# Designing a nanobody against nucleoside 2-deoxyribosyltransferase

The target is nucleoside 2-deoxyribosyltransferase from Eubacteriales.

Target sequence: MDRIYVAGFDVFYPDWKGKRYFEYQELCRKYDFEMQAQKAAPNEGRTLGEKVFLKNIHYIDSSDYVVANLNPFRGREPDSGTCFEIGYAYALGKKIYGYLEDGRTMMEKTGAGTDEQGFTVEDFDMPVNLMLGCSMTVIPGDLEHCLEQIREREQAERRV

Starting nanobody, numbered sequentially along its chain: QVQLVESGGGMVQPGGSLRLSCAASGFTISSEVLSWVRRAPGKGPEWVSTIIGPEGETSYADSVKGRFTISRDNAKNTLYLQMNSLKPEDTALYYCTAWLSEDPKNPQDSTLYWGQGTQVTVSS

Modelled complex:
């Protein structure tokens, strides 16, 4: 069973520790993924934040896949911690997929070449910033659809 | 040392009742998120019920709503699952789980602990 790290702001949902966590675990298992669970880091971080950081880094190290929630969190952009984890996973050569509901390009989402703060909007025909869009496969839809697409794309690659 | 020990499983006929207990040690359950999760033969884990926070807000899977009741006794540091109107499809290994954290305000520091499970078998 392939090991998968489920990245995203989802840990901040009020029901994460209850129903939502176990639903994600069941979804991963449905598609033959073992969702990596939190556990204590083997070596000490000095602060609580350092311990959590090292724990998540170790989970990515041991994963075969990363699936990332790219939906906006606290603004227009994906969760910044998730973005860091994607960059780390990319450097390790992990298989990275991301999902979001709004698959329109960055330009289409803003409706103009300049946002409401006056910043230029990138125009690379991607639904997210190019660093995210170029480092992974982006699947419009939800987590379940993304997991299904991973397996369908792998099957298509084997049929030659 | 954190431990969760389930008990109260057994064989029961359809329509019967059982009460599962989960004795917790090494932490205090009153402010933690506690769940019952079950695993039927050859299947993955299925969420059953959660009790959350000091207020004791509860939630249930649709398959058990109205038949099962999650509760806790903070003085005994024990979680319960009252299971009524049991059906053959409720047959499973039932686990108690707890999320523990050093800082309750930081959801990313939590660790999920599992008990050993207690078997419930519903058959004629």

Every effect described here rests on a model's assessment of a predicted interface, so structures and outcomes alike are computed, not measured.

## The CDR loops around target Lys17 and Phe12

What do Ser35→Thr in the nanobody's CDR1 and Ser101→Tyr in its CDR3 do?

They are predicted to impair binding relative to the starting design, our baseline. Both serines only graze the target, whereas Thr35 rests against target Phe22 and Tyr101 packs and hydrogen bonds with target Lys17. However, binder Thr50 loses target Gly18, and binder Pro107 loses target Phe12. The larger side chains may gain their contacts at the expense of the fit elsewhere.

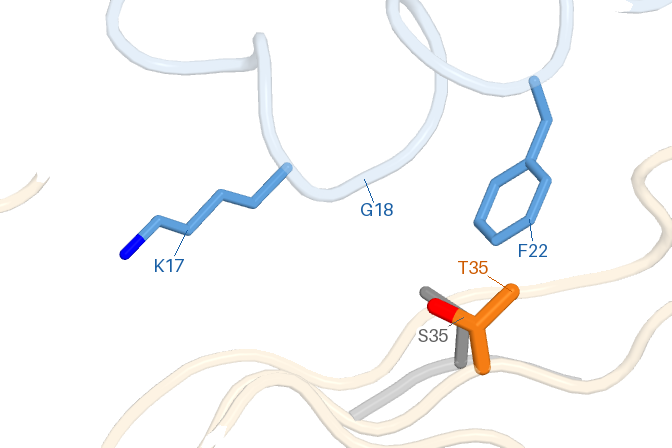
Ser35→Thr beside target Lys17, Gly18 and Phe22, with the old side chain gray, the new one orange and target residues blue. Dashes in these pictures mark polar contacts in a single prediction; only those that persist from model to model count as bonds in the text.

How does the design respond to Trp99→Asp and Ser110→His, both in CDR3?

Predicted binding stays about level, and the baseline stands. Trp99 lies against target Lys17 and Tyr21 and hydrogen bonds to the lysine's backbone; Asp99 keeps only the Lys17 packing. His110 trades serine's hydrogen bond to that lysine for packing, keeps a backbone bond to target Lys55, and adds hydrogen bonds to target Trp16 and Gln38. These gains, with others nearby, may offset the missing ring.

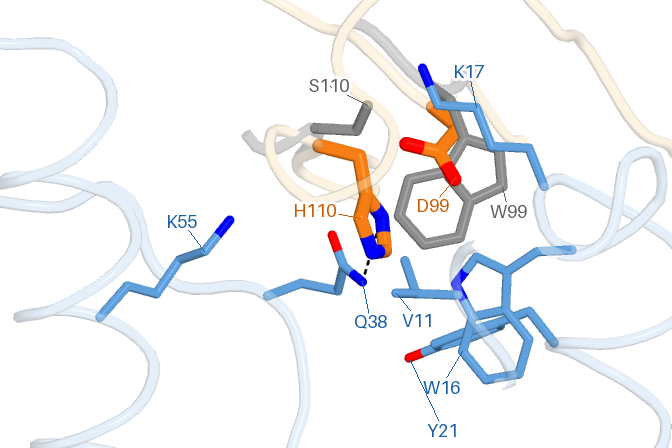
Ser110→His and Trp99→Asp with target Trp16, Lys17, Tyr21, Gln38 and Lys55.

What follows from Pro107→Trp and Ser110→Trp in CDR3?

This variant is about as good a predicted binder as the baseline and is not adopted. Trp107 keeps proline's contact with target Phe12 but not Val11. Trp110 exchanges serine's hydrogen bonds for packing against target Trp16, Lys17 and Gln38. Binder Trp99 also gains packing while losing its hydrogen bond, so added surface may roughly balance lost polar contacts.

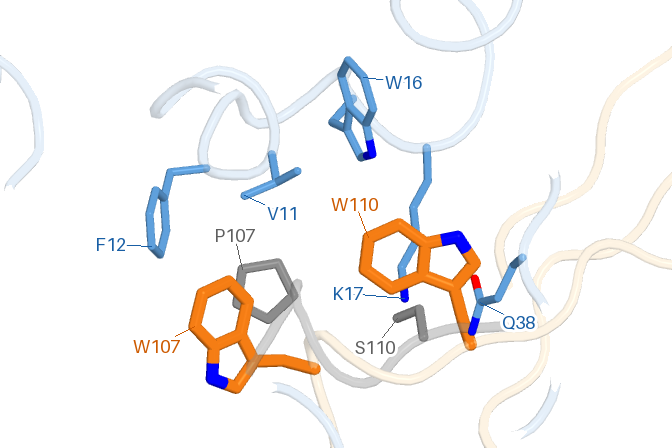
Ser110→Trp and Pro107→Trp among target Val11, Phe12, Trp16, Lys17 and Gln38.

What if CDR3 takes Trp99→Ala, Pro107→Tyr, Gln108→Leu and Thr111→Leu together?

The result is a far poorer predicted binder. Ala99 still touches target Lys17 but loses the hydrogen bond and target Tyr21, while Tyr107 leaves target Val11 and Phe12. Leu108 and Leu111 largely repeat their predecessors' contacts. Lost nonpolar packing at positions 99 and 107 is a plausible cause, though neither change is tested alone.

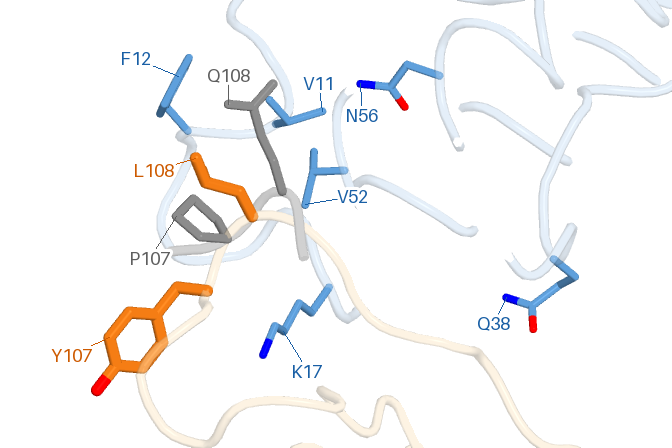
Gln108→Leu and Pro107→Tyr near target Val11, Phe12 and Lys17.

How do Trp99→Leu and Ser110→Asp fare?

They are predicted to impair binding severely. In the baseline, both positions hydrogen bond to target Lys17, and leucine's side chain cannot form such a bond. The variant cannot be placed reliably on the target, however, so its new contacts are unknown.

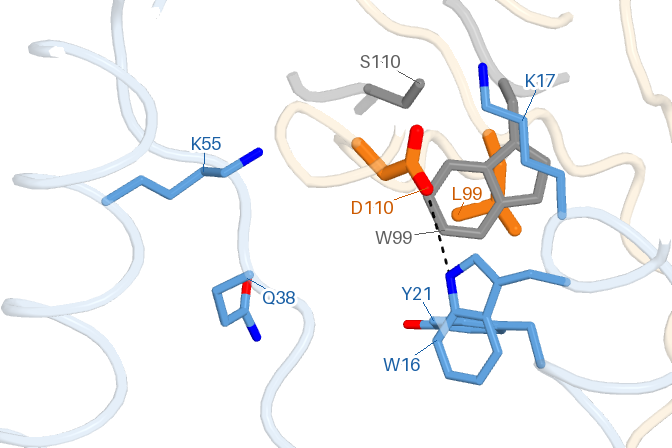
Trp99→Leu and Ser110→Asp with target Trp16, Lys17, Tyr21, Gln38 and Lys55.

What comes of pairing Glu57→Thr in CDR2 with Gln108→Glu in CDR3?

The pair makes a poorer predicted binder. Position 57 has no lasting target contact in either form. Gln108 lies against target Val11 and Phe12, but Glu108 keeps only Phe12, which neighboring binder Pro107 now loses. Thinner coverage of this hydrophobic patch may explain the decline.

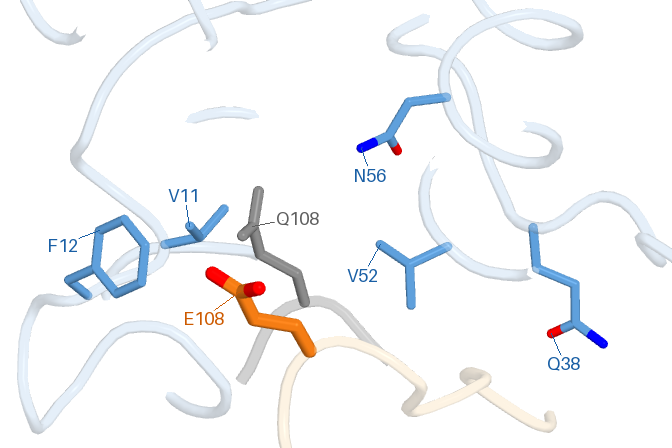
Gln108→Glu near target Val11, Phe12, Gln38, Val52 and Asn56.

What is the effect of Ser35→Gly with Ser101→Arg?

These changes are predicted to impair binding. The serines brush the target, while neither replacement holds a steady contact. Binder Asp109 gains a salt bridge to target Lys55 and binder Trp47 reaches target Gly18, but binder Pro107 again loses target Phe12. A new salt bridge evidently does not guarantee a better overall fit.

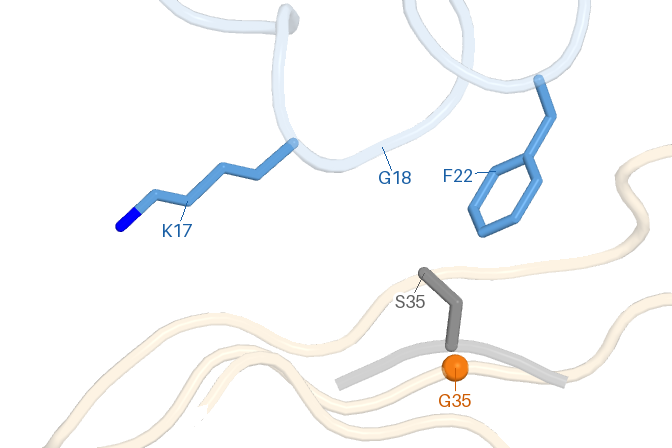
Ser35→Gly beside target Lys17, Gly18 and Phe22.

Where do Trp99→Glu and Gln108→Trp leave the design?

They leave it a much poorer predicted binder. The original residues cover target Lys17 and Tyr21 from position 99, and target Val11 and Phe12 from position 108. Both patches may be disturbed, but the modelled arrangement is too uncertain to show what the replacements do.

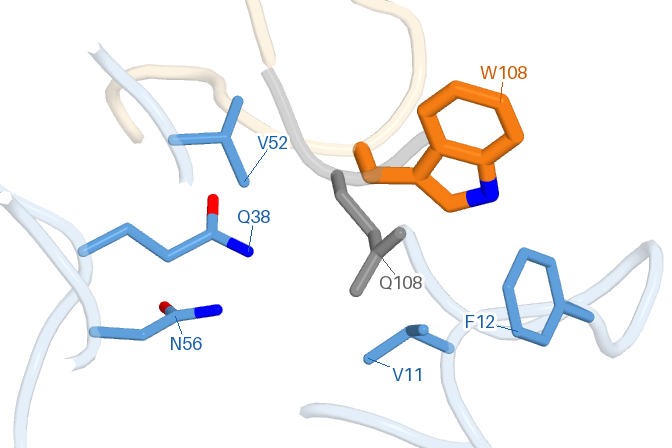
Gln108→Trp with target Val11, Phe12, Gln38, Val52 and Asn56.

## The CDR3 stretch facing target Leu48 and Lys55

What happens with Val33→Thr in CDR1 and Thr111→Glu in CDR3?

Together they are predicted to improve binding, and this variant becomes the baseline. Thr33, similar in shape to valine, preserves the packing against target Lys17. Thr111 skims target Gln38, whereas Glu111 sits loosely by target Lys39, Ala40 and Lys55. A negative charge may suit those lysines, but no salt bridge appears, and the contacts do not settle which change helps.

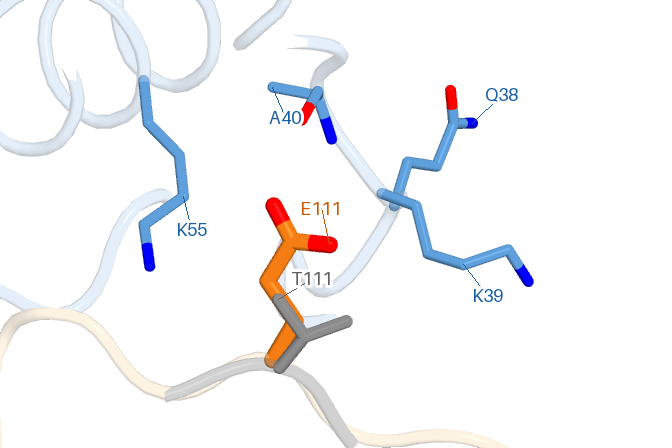
Thr111→Glu near target Gln38, Lys39, Ala40 and Lys55.

How does CDR3 take Asp103→Thr, Asn106→His, Pro107→Val and Ser110→Leu?

This variant is a poorer predicted binder than the new baseline. Position 103 stays peripheral, and His106 gains packing with target Leu48 and a backbone hydrogen bond to target Lys17. Yet Val107 gives up proline's packing against target Val11 and Phe12, and Leu110 loses serine's bonds to target Lys17 and Lys55. Those losses may outweigh the gains.

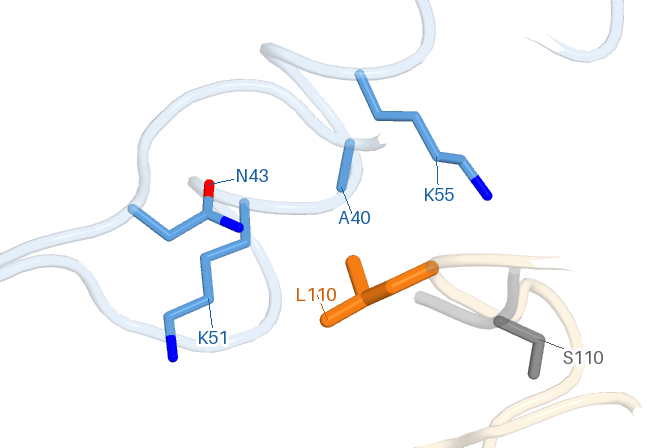
Ser110→Leu near target Ala40, Asn43, Lys51 and Lys55, with the old binder laid onto the new pose.

What does Gln108→Glu do alongside Ser110→Gly?

The combination gives a better predicted binder, and both changes are carried forward. Glu108 keeps target Phe12 but loses target Val11 and a backbone bond to target Lys55. Gly110 retains its own backbone bond to Lys55 and drops serine's bond to target Lys17, which now hydrogen bonds with binder Ser101 and the backbone of binder Asp109. Glycine may let the loop settle differently. Since Gln108→Glu also appears in an earlier, poorer variant, its own contribution is uncertain.

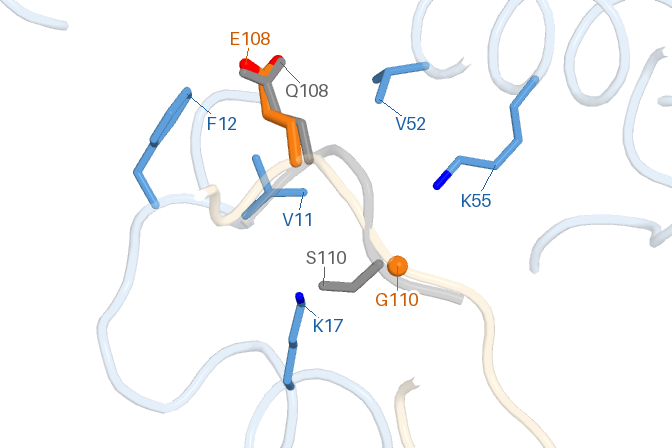
Gln108→Glu and Ser110→Gly with target Val11, Phe12, Lys17, Val52 and Lys55.

What about Glu32→Gln in CDR1 with Asn106→Val in CDR3?

Predicted binding is essentially unchanged, so the baseline stays. Neither residue at position 32 engages the target steadily. Val106 turns asparagine's glancing contact with target Leu48 into hydrophobic packing, and the backbone of binder Glu108 bonds to target Lys55, but these additions bring no clear benefit.

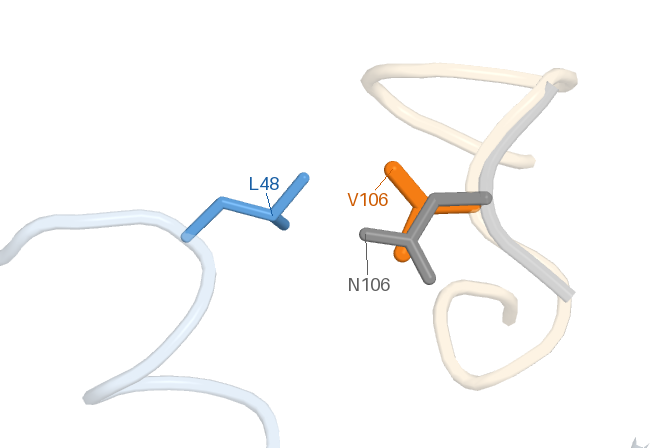
Asn106→Val beside target Leu48.

And if Glu32→Gln and Asn106→Val come with Leu100→Val and Lys105→Ser in CDR3?

This set is predicted to improve binding, and all four changes enter the baseline. Val106 again meets target Leu48, while binder Glu108 gains the Lys55 bond and also packs against target Val52. Positions 32, 100 and 105 have no stable target contact before or after. Comparison with the previous variant points to Val100, Ser105 or both, perhaps acting through the loop's shape.

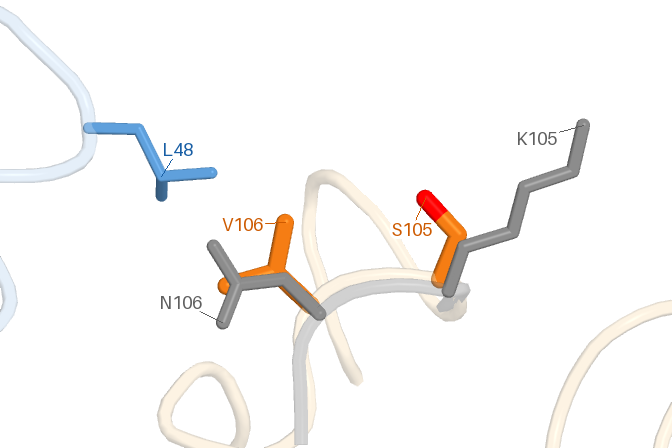
Asn106→Val and Lys105→Ser with target Leu48.

## The surface around target Tyr21 and Phe22

How do Val106→Ile and Leu112→Ala in CDR3 compare with this baseline?

They yield a poorer predicted binder. Ile106 maintains the contact with target Leu48. Leu112 spans target Tyr21 and Phe22, but the shorter alanine reaches only Tyr21. Other contacts vanish too, including binder Trp99's hydrogen bond to target Lys17, suggesting that leucine's bulk may help seat the loop.

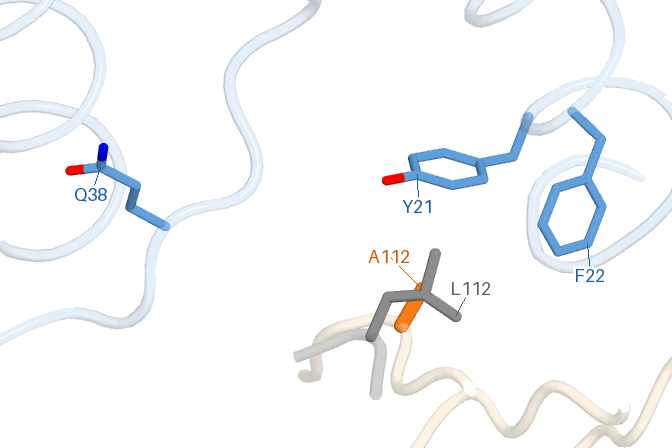
Leu112→Ala beside target Tyr21, Phe22 and Gln38.

What results from Thr33→Ser and Ser35→Asn in CDR1, plus Thr97→Arg and Gly110→Asn in CDR3?

Binding is predicted to be greatly impaired. Ser33 and Asn35 add hydrogen bonds to the backbone of target Lys17, and Asn110 packs against that residue. Meanwhile, target Phe22 loses its packing with binder positions 35, 37, 97 and 112. Long, charged arginine may fit poorly where compact threonine meets this ring, although the blame cannot be assigned to one change.

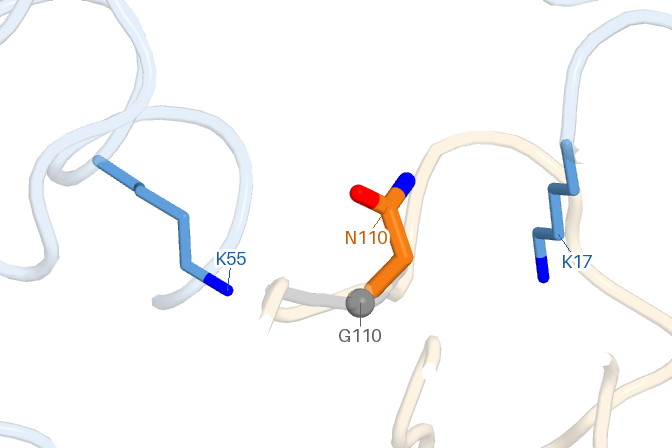
Gly110→Asn with target Lys17 and Lys55.

How does Ser101→Tyr behave with Tyr113→Phe, also in CDR3?

The two are predicted to impair binding. Tyr101 replaces serine's hydrogen bond to target Lys17 with packing, while position 113 makes no sustained contact either way. Each variant with a large residue at 101 has fared poorly, which suggests a preference for a small one, though another change always accompanies it.

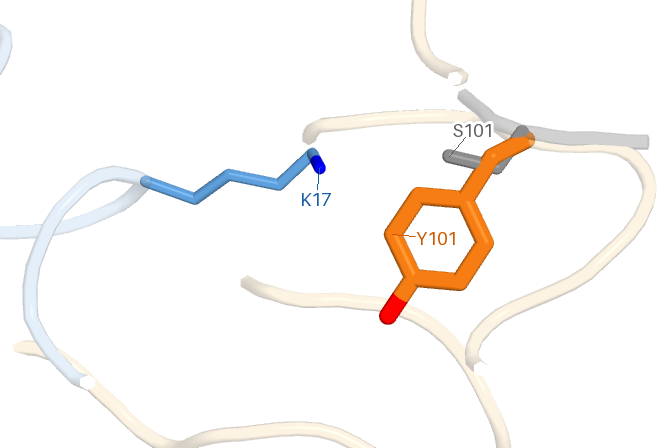
Ser101→Tyr beside target Lys17.

What does Trp99→Asp do when paired with Gly110→Trp?

This variant is a far poorer predicted binder. Asp99 forms a salt bridge with target Lys17 but loses the bond to its backbone and the packing with target Tyr21. Trp110 contacts both residues, yet binder Glu108 loses target Val52 and Lys55. Tryptophan is tolerated at 110 in an earlier variant, so the trouble may lie in this combination or in the altered loop around it.

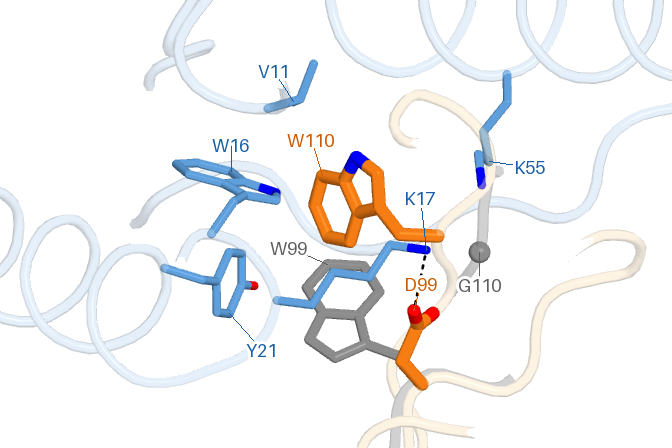
Gly110→Trp and Trp99→Asp among target Val11, Trp16, Lys17, Tyr21 and Lys55.

What do Thr97→Tyr and Asp103→Glu bring to CDR3?

They make a poorer predicted binder. Tyr97 still contacts target Phe22, and Glu103 packs against target Leu48, which aspartate only grazes. Binder Pro45 gains target Phe22 and Glu26, but binder Ser35 and Leu112 both lose Phe22. The larger ring at 97 may crowd out these neighbors.

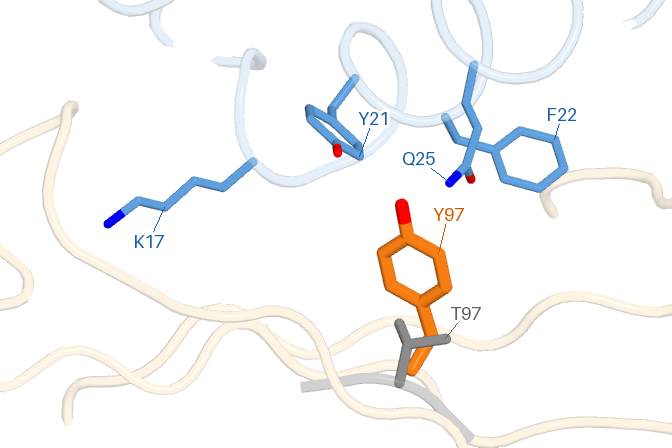
Thr97→Tyr with target Lys17, Tyr21, Phe22 and Gln25.

## The whole interface

The best design carries Glu32→Gln, Val33→Thr, Leu100→Val, Lys105→Ser, Asn106→Val, Gln108→Glu, Ser110→Gly and Thr111→Glu. It is a far better predicted binder than the starting nanobody, and its interface is modelled with confidence.

Best sequence: QVQLVESGGGMVQPGGSLRLSCAASGFTISSQTLSWVRRAPGKGPEWVSTIIGPEGETSYADSVKGRFTISRDNAKNTLYLQMNSLKPEDTALYYCTAWVSEDPSVPEDGELYWGQGTQVTVSS

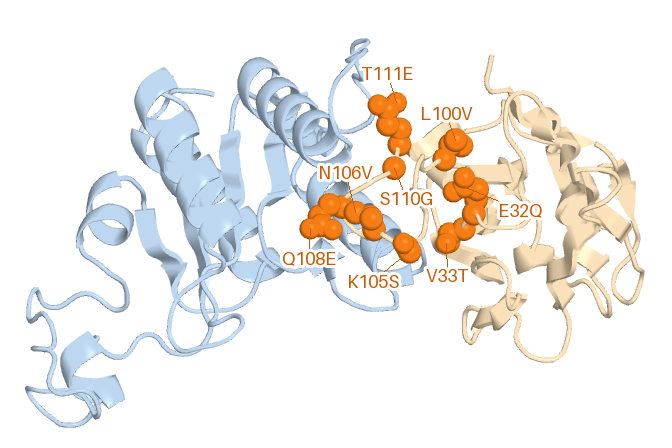
The whole final complex, with the target pale blue, the binder pale orange and side chains that differ from the start as orange spheres.

The predictions favor a snug, largely nonpolar setting for target Phe22. The binder's framework supplies Val37, Trp47 and Trp114, none of them varied here, and its loops add small Ser35, compact Thr97 and hydrophobic Leu112.

Around target Lys17, they favor packing combined with hydrogen bonds, provided by binder Thr33, aromatic Trp99, small polar Ser101 and the Asp109 backbone. Every variant lacking Trp99 is a far poorer predicted binder, except the one pairing Asp99 with His110.

Further along CDR3, the favored design sets binder Pro107 against target Val11 and Phe12, and binder Val106 against target Leu48. Acidic binder Glu102 pairs with target Lys51, while the backbones of binder Glu108 and flexible Gly110 hold target Lys55.

The predictions argue against bulky residues at binder positions 97 and 101, a shortened side chain at 112, and new polar contacts that come at the cost of packing on target Phe12 or Phe22. Because every variant combines changes, these preferences are inferences, best applied with the whole loop in view.